# Fitting an antibody to an Spx/MgsR surface

How can an antibody cover a largely helical surface where aromatic rings lie among lysines and glutamates? Rings favor burial, whereas charges need water or a partner. This is the problem posed by our target, an Spx/MgsR family RNA polymerase-binding regulatory protein from Erysipelotrichaceae.

Target sequence: MIRLYETGGCLSCRKAKAWLEENGISYRAMNIQNRTLSVQELKHLFSLATDIYEVISKRSTPVATFKKTHGFDIEEFSFNKLIEFLQQNPTAMKRPLITNGKILVSGYDEDEITALLPREKRNLWTARVEL

Starting antibody Fv: VH: EVQLVESGGGLVQPGGSLRLSCAASGYTFSDLAIHWVRQAPGKGLEWVGMIGVRKSYIRFNPNFKDRFTISADTSKNTAYLQMNSLRAEDTAVYYCATTGLFSFFILYWGQGTLVTVSS VL: DIQMTQSPSSLSASVGDRVTITCKSSQSLAYDDLGRNYLAWYQQKPGKAPKLLIYWASTLQSGVPSRFSGSGSGTDFTLTISSLQPEDFATYYCQQGKDTPWTFGQGTKVEIK

Predicted starting complex, target first:
């Protein structure tokens, strides 16, 4: 099951959804402004990331406001505090975030998103692009 | 419970100096900034400045930058406002204040300490 | 610097009246598309520290009565008390938290008529 985390008005989110639909990949979209992600969901996303900025948008308004308010970077917080921060500030998340449960694709990139394809579909997609 | 207690207010002559203290308790001191806000008798609120304690991140209202300094001592959970070259118009109640964690608005205020600058 | 202008400077009202206080900023206080703005309202009674009423322009602080509400966005903001109570006679301040120096409106004193 592919999950796609999005906000309204996100161009990269629209591009990612169009790509998944063009390739016949079922997915469940979740608007992170409409529902607070659980601690479990956020822990899972971070477990698939190699650094927190694959999940957190460093240039987002909440992250910038935090730094201006407290005078240090959000990355200095403990993991549990980062989870709480994202629950209270969902627009601090990178968008889109796309996962099949095993890998995380952070943002829209035509090459990286192909990792969500089954092997057979990846081979066909690569042939189309190369031609 | 977050508590802030100011001390060090009193009477001082023009041109003098005074150091105010803000003792904080009930939270992890390095997690929040300490703000100083003053209020002259019968007047409105004026933001003096702030210190982000963890990295000593300091911002001042430009009206005070050259005369006032802000510092903190994490071993004592205390922030300080050093006021120099005091003038009669600096007569005010001085509050220290802080936000909540992940909130961006002042929520917790001390009781205030009165500074009187007169001959 | 972002200047905050409150009106009126004072008003007289009776218990049960609807009271409206306005606050204008010299720059937009917008934070996001959800209608959040870097704007707070405080209540202050004589001899006491200010008390947070409203943050994000329209969000009621915990423990604040529902007769208080905030509205507005961008540069124009309003605090409304729907039915004034005896304990609401106080001075009210708006405050922007977008940029340092943080600035307050000059205050609105609400007095008994």
């Amino acid at each position: 099951m592919i999950r796609l985390y999005e906000t309204g008005g996100c161009l990269s989110c629209r591009k990612a959804k169009a790509w998944l639909e063009e390739n016949g990949i079922s997915y469940r979209a979740m608007n992170i402004q409409n529902r607070t992600l659980s601690v479990q969901e956020l822990k899972h996303l971070f477990s698939l990331a190699t650094d927190i900025y694959e999940v957190i948008s460093k240039r987002s308004t909440p992250v910038a406001t935090f730094k201006k308010t407290h005078g240090f970077d959000i990355e200095e917080f403990s993991f549990n505090k980062l989870i709480e921060f994202l629950q209270q500030n969902p627009t601090a998340m990178k968008r889109p975030l796309i996962t099949n449960g095993k890998i995380l694709v952070s943002g829209y990139d035509e090459d990286e998103i192909t990792a969500l394809l089954p092997r057979e579909k990846r081979n066909l997609w690569t042939a189309r692009v190369e031609l | 419970e977050v508590q802030l207690v100011e001390s060090g207010g009193g009477l001082v002559q023009p041109g003098g100096s005074l150091r105010l203290s803000c003792a904080a308790s009930g939270y992890t001191f390095s997690d929040l900034a300490i703000h100083w806000v003053r209020q002259a008798p019968g007047k409105g609120l004026e933001w003096v400045g702030m210190i982000g304690v963890r990295k000593s991140y300091i911002r001042f209202n430009p009206n005070f930058k050259d005369r006032f300094t802000i510092s903190a001592d994490t071993s004592k959970n205390t922030a300080y406002l050093q006021m120099n070259s005091l003038r009669a118009e600096d007569t005010a109640v001085y509050y220290c204040a802080t936000t909540g964690l992940f909130s961006f608005f002042i929520l917790y205020w001390g009781q205030g300490t009165l500074v009187t600058v007169s001959s | 610097d972002i200047q905050m202008t409150q009106s009126p400077s004072s008003l007289s009202a009776s218990v049960g009246d609807r009271v409206t206080i306005t606050c204008k900023s010299s720059q937009s206080l917008a934070y996001d598309d959800l209608g959040r703005n870097y704007l707070a309202w405080y209540q202050q009674k004589p001899g006491k520290a200010p008390k947070l009423l409203i943050y994000w322009a329209s969000t009621l602080q915990s423990g604040v009565p529902s007769r208080f509400s905030g509205s507005g966005s961008g540069t124009d903001f309003t605090l409304t008390i729907s039915s004034l109570q005896p304990e609401d006679f106080a001075t009210y301040y708006c405050q922007q938290g977008k940029d340092t120096p943080w600035t307050f409106g000059q205050g609105t004193k609400v007095e008994i008529k």

Every structure and binding outcome here comes from computation, with no experiment behind it. H: and L: mark heavy- and light-chain residues, numbered sequentially along each chain; unprefixed residues are the target's. Each round modifies the reference, the best design so far.

## Round 1: H:T99V

Problem: H:Thr99, in CDR-H3, grazes Thr69 and His70. What happens when valine replaces its hydroxyl with a methyl?

Solution: The modelled interface improves, and this becomes the reference. Valine rests against both residues, while H:Ala33 and H:Leu101 gain backbone hydrogen bonds to His70. A nonpolar side chain probably seats the loop better, although H:Asp31 loses its salt bridge to Lys81.

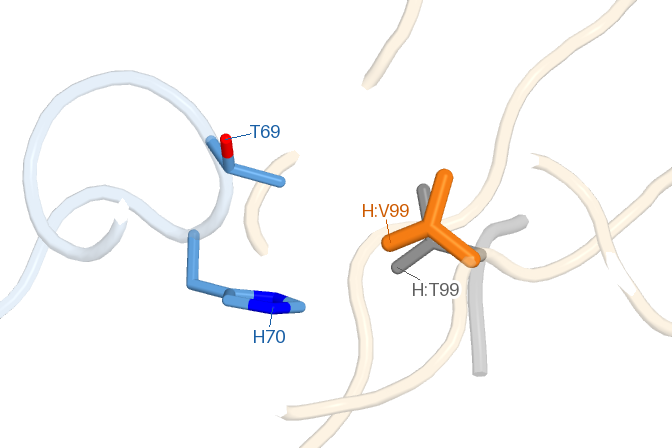
H:T99V beside Thr69 and His70, with the old side chain gray, the new one orange and target residues blue. In every panel, a dashed line is a polar contact in that particular model; the discussion ignores those that don't recur across predictions.

## Round 2: H:F104V

Problem: H:Phe104, in CDR-H3, lies against Thr65, Phe66 and Thr69. Can valine do the same job?

Solution: The predicted loss is large, and no reliable binding arrangement emerges. Valine is hydrophobic but probably too short to span this patch.

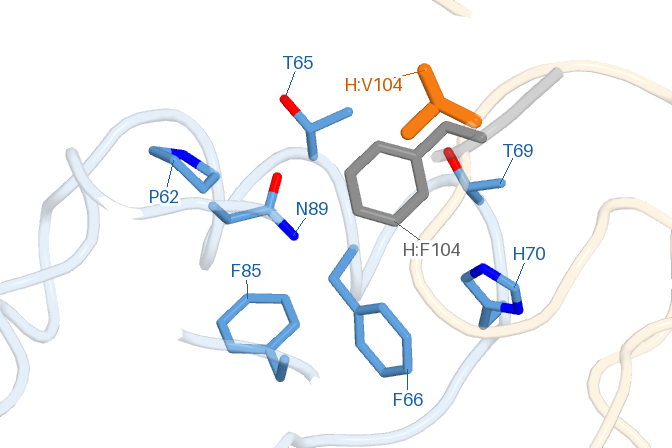
H:F104V near Thr65, Phe66 and Thr69.

## Round 3: H:D31S/H:F102S

Problem: H:Asp31 (CDR-H1) brushes His70, Phe72 and Lys81. H:Phe102 (CDR-H3) nestles among Phe66, Phe77, Lys81, Glu84, Phe85 and Gln88. What if both become serine?

Solution: The modelled interface deteriorates sharply, leaving the antibody's placement uncertain. Losing the ring is the likelier cause, but neither substitution is tested alone.

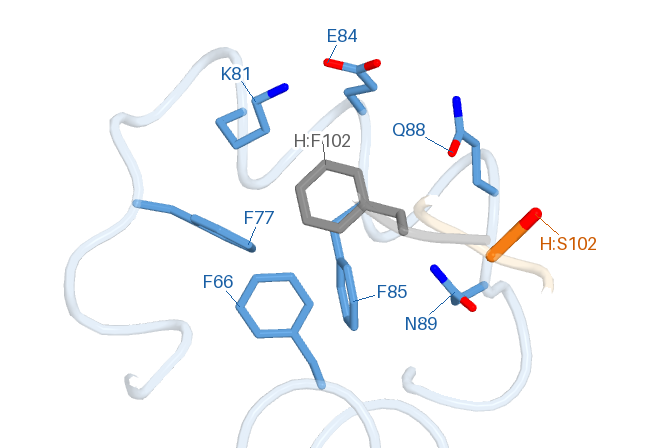
H:F102S among Phe66, Phe77 and Phe85.

## Round 4: H:R54T/L:D32N

Problem: H:Arg54 (CDR-H2) leans on Phe72 and forms a salt bridge with Glu76; L:Asp32 (CDR-L1) meets Thr91. How do uncharged threonine and asparagine fare?

Solution: The pair is predicted to be strongly deleterious, with no convincing complex. Threonine may lack arginine's reach, though the asparagine could also be responsible.

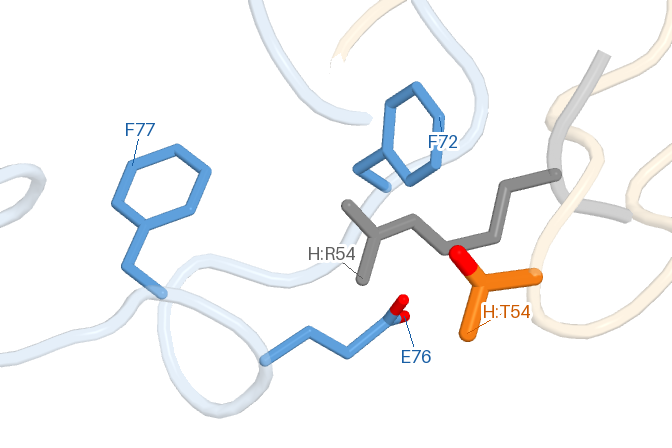
H:R54T near Phe72, Glu76 and Phe77.

## Round 5: H:D31T/H:L101Y

Problem: H:Asp31 touches the target lightly, while H:Leu101 (CDR-H3) sits among Phe66, His70, Phe77 and Lys81. What do threonine and tyrosine bring?

Solution: They bring a large predicted loss and no dependable pose. Tyrosine may be too bulky or polar for leucine's niche, but its effect cannot be separated from threonine's.

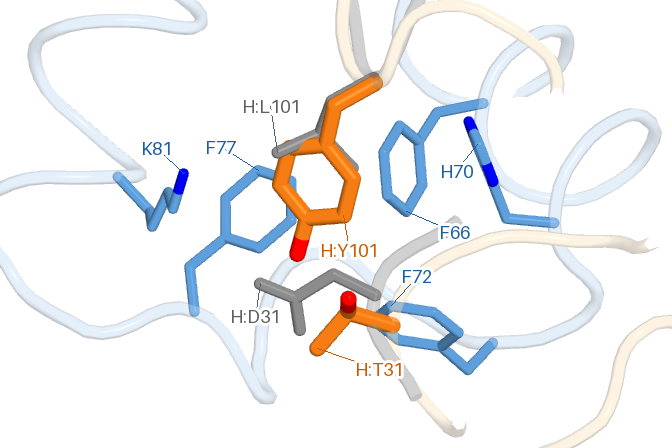
H:D31T/H:L101Y with Phe66, His70, Phe72, Phe77 and Lys81.

## Round 6: H:S103G/L:Y31S

Problem: H:Ser103 (CDR-H3) skims Gln88. L:Tyr31 (CDR-L1) covers Thr61, Pro62 and Thr65 and hydrogen-bonds to Asn89. What follows from glycine and serine here?

Solution: Predicted binding falls steeply, and the complex is poorly defined. Glycine might loosen CDR-H3, serine offers less surface, and this round cannot distinguish the two.

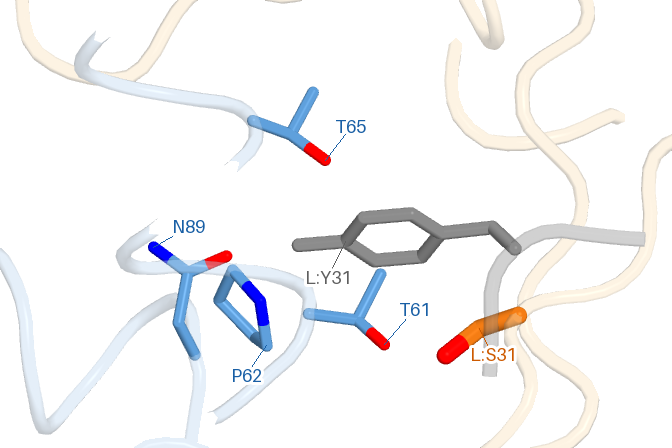
L:Y31S beside Thr61, Pro62, Thr65 and Asn89.

## Round 7: H:F104N

Problem: The H:Phe104 ring touches Phe66 and the polar Thr65 and Thr69. Does asparagine's amide suit them?

Solution: A large predicted loss results, without a credible pose. Since valine also fares badly, this patch seems to favor a broad nonpolar face.

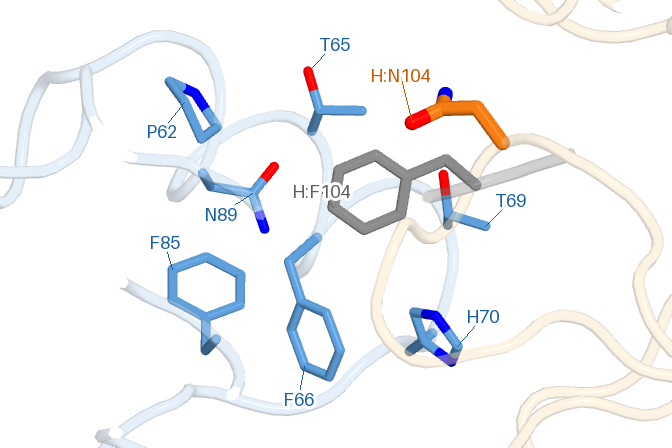
H:F104N facing Thr65, Phe66 and Thr69.

## Round 8: H:R54M/L:Y31S

Problem: Methionine replaces H:Arg54 against Phe72 and Glu76, and serine again replaces L:Tyr31 against Thr61, Pro62, Thr65 and Asn89. What should we expect?

Solution: The pair is predicted to be roughly neutral, so the reference stays. Methionine contacts Phe72 and Glu76 without a salt bridge, and serine keeps only Thr61. Shifts elsewhere, including a restored bridge from H:Asp31 to Lys81, may compensate. Neither original side chain appears indispensable, which casts suspicion on H:S103G in round 6.

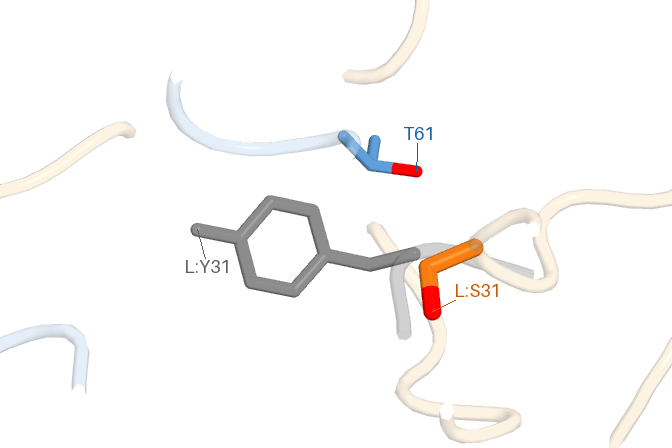
L:Y31S near Thr61, with the old binder laid onto the new pose.

## Round 9: H:K55Y

Problem: H:Lys55, in CDR-H2, rests on Phe72 and pairs with the charge of Glu76. How does tyrosine compare?

Solution: It gives a predicted gain and joins the reference. Tyrosine lies against both residues and hydrogen-bonds to Glu76. A ring bearing a hydroxyl plausibly suits these aromatic and acidic neighbors at once.

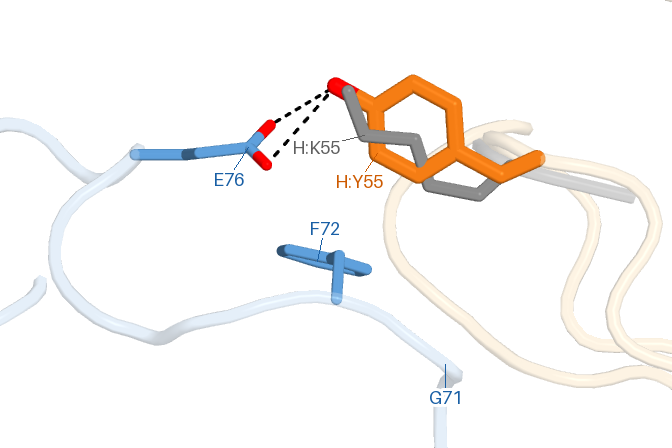
H:K55Y beside Gly71, Phe72 and Glu76.

## Round 10: H:G52N

Problem: H:Gly52, in CDR-H2, makes glancing contact with His70. What does an asparagine side chain do here?

Solution: It is predicted to be highly deleterious, and the antibody finds no assured position. There may be no room, or the loop may need glycine's backbone freedom.

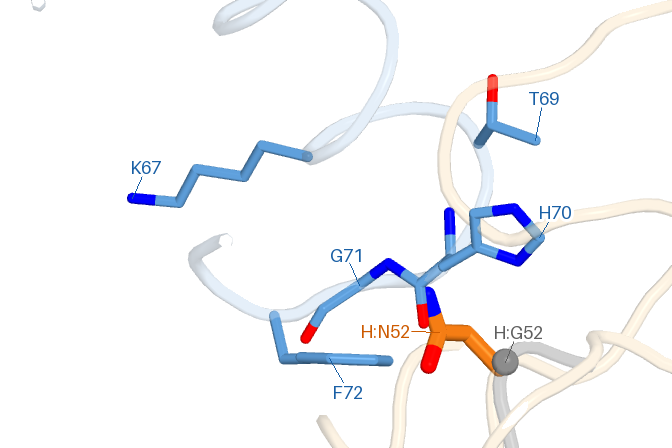
H:G52N laid onto the earlier pose, near Thr69, His70 and Gly71.

## Round 11: H:G100D/L:D32S

Problem: H:Gly100 (CDR-H3) just reaches His70, and L:Asp32 hydrogen-bonds to Thr91. What if they become aspartate and serine?

Solution: The modelled interface deteriorates severely, yielding no trustworthy structure. A crowded charge near His70, a lost bond to Thr91, or both could explain it.

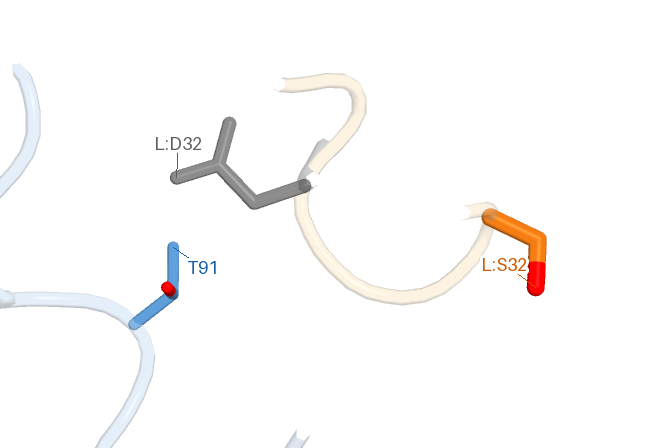
L:D32S laid onto the earlier pose, near Thr91.

## Round 12: L:Y38R/L:T100D

Problem: L:Tyr38 (CDR-L1) touches and hydrogen-bonds to Thr65; L:Thr100 (CDR-L3) has no lasting target contact. How do arginine and aspartate perform?

Solution: Together they are predicted to be beneficial, and both enter the reference. Neither consistently touches the target, so their own contacts do not explain the gain. The effect may be indirect: H:Arg59 now hydrogen-bonds to the Lys68 backbone and L:Tyr31 to Thr65, while L:Tyr31 releases Pro62 and Asn89, and L:Lys98 loses its bond to Lys68.

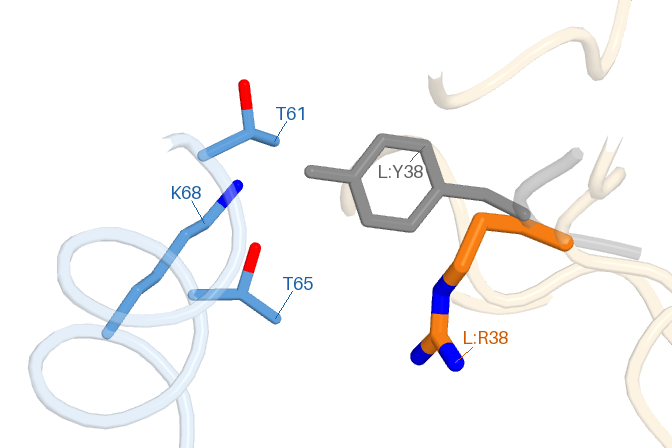
L:Y38R with Thr61, Thr65 and Lys68.

## Round 13: H:L32V/H:Y55D

Problem: H:Leu32 (CDR-H1) brushes His70, and H:Tyr55 engages Phe72 and Glu76. What do valine and aspartate change?

Solution: The result is a large predicted loss. Valine still brushes His70, aspartate only skims Gly71 and Phe72, and hydrogen bonds elsewhere to His70 and Thr91 disappear. Lost ring contact and repulsion from Glu76 are plausible causes, though valine may contribute.

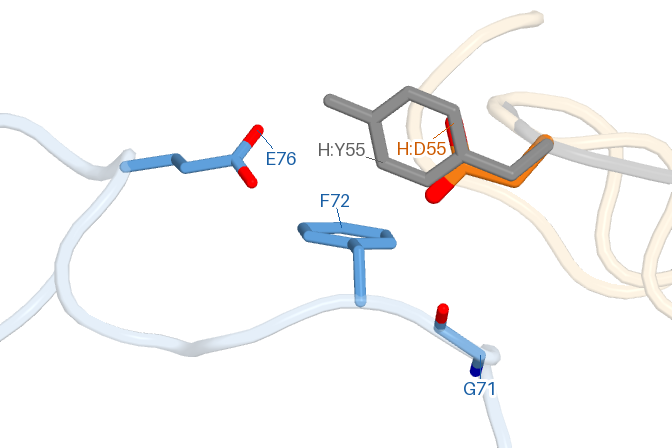
H:Y55D near Gly71, Phe72 and Glu76.

## Round 14: H:V99K

Problem: H:Val99 sits against Thr69. How does the longer, charged lysine fit?

Solution: Modelled binding is far weaker, with no well-supported pose. The order of valine, threonine, then lysine suggests a preference for compact, nonpolar side chains.

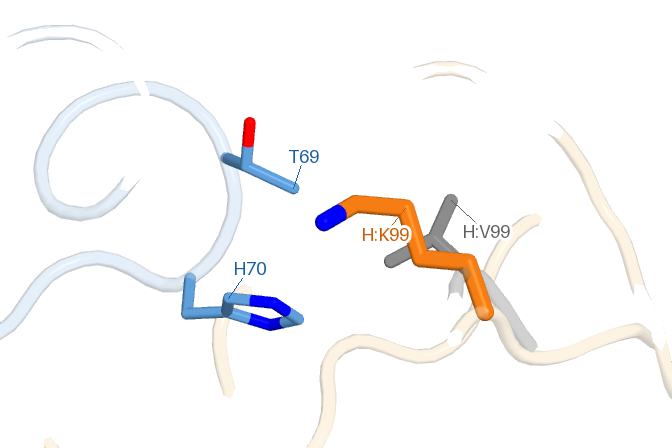
H:V99K laid onto the earlier pose, beside Thr69 and His70.

## Round 15: H:R54Y

Problem: H:Arg54 contacts Phe72 and Glu76, as H:Tyr55 does. What does tyrosine do at this position?

Solution: It causes a large predicted loss and leaves the pose in doubt. Because methionine is tolerated in round 8, albeit in a pair, length and flexibility may matter more here than charge.

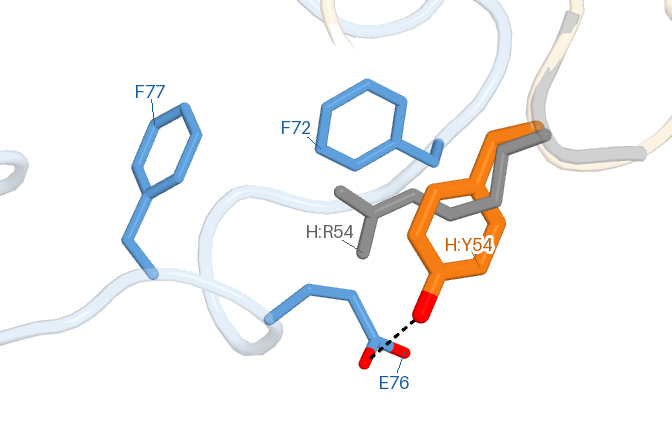
H:R54Y with Phe72, Glu76 and Phe77.

## What does this target want?

The best design carries H:T99V/H:K55Y/L:Y38R/L:T100D. Its predicted gain over the start is large, and its interface is modelled with moderate confidence.

Final sequence: VH: EVQLVESGGGLVQPGGSLRLSCAASGYTFSDLAIHWVRQAPGKGLEWVGMIGVRYSYIRFNPNFKDRFTISADTSKNTAYLQMNSLRAEDTAVYYCATVGLFSFFILYWGQGTLVTVSS VL: DIQMTQSPSSLSASVGDRVTITCKSSQSLAYDDLGRNRLAWYQQKPGKAPKLLIYWASTLQSGVPSRFSGSGSGTDFTLTISSLQPEDFATYYCQQGKDDPWTFGQGTKVEIK

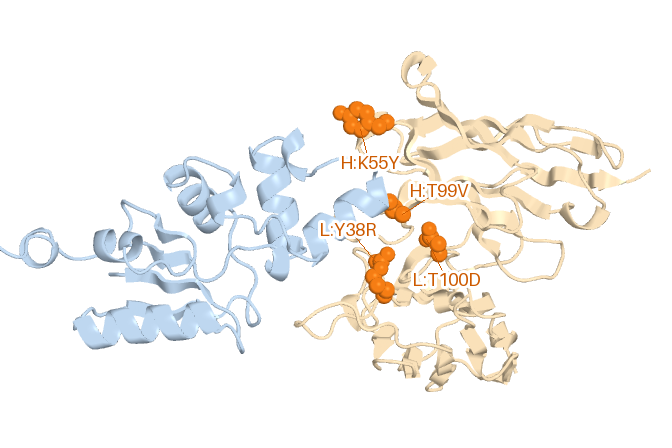
The final complex, with the target pale blue, the binder pale orange and side chains that differ from the start as orange spheres.

The predictions favor a hydrophobic CDR-H3: compact H:Val99 against Thr69, H:Leu101 and H:Phe102 against Phe66 and Phe77, and the broad H:Phe104 ring across Thr65, Phe66 and Thr69. Backbone hydrogen bonds to His70 accompany this core. Beside Phe72 and Glu76, they favor tyrosine at H:55 and a long, flexible side chain at H:54.

In the light chain, they favor L:Arg38 and L:Asp100 together. L:Tyr31 appears replaceable in at least one setting, while paired substitutions tentatively support keeping L:Asp32 beside Thr91.

They disfavor shrinking H:Phe104, or placing lysine at H:99, asparagine at H:52 or tyrosine at H:54. On the weaker evidence of pairs, they also discourage aspartate at H:55 or H:100, tyrosine at H:101, serine at H:102 and glycine at H:103.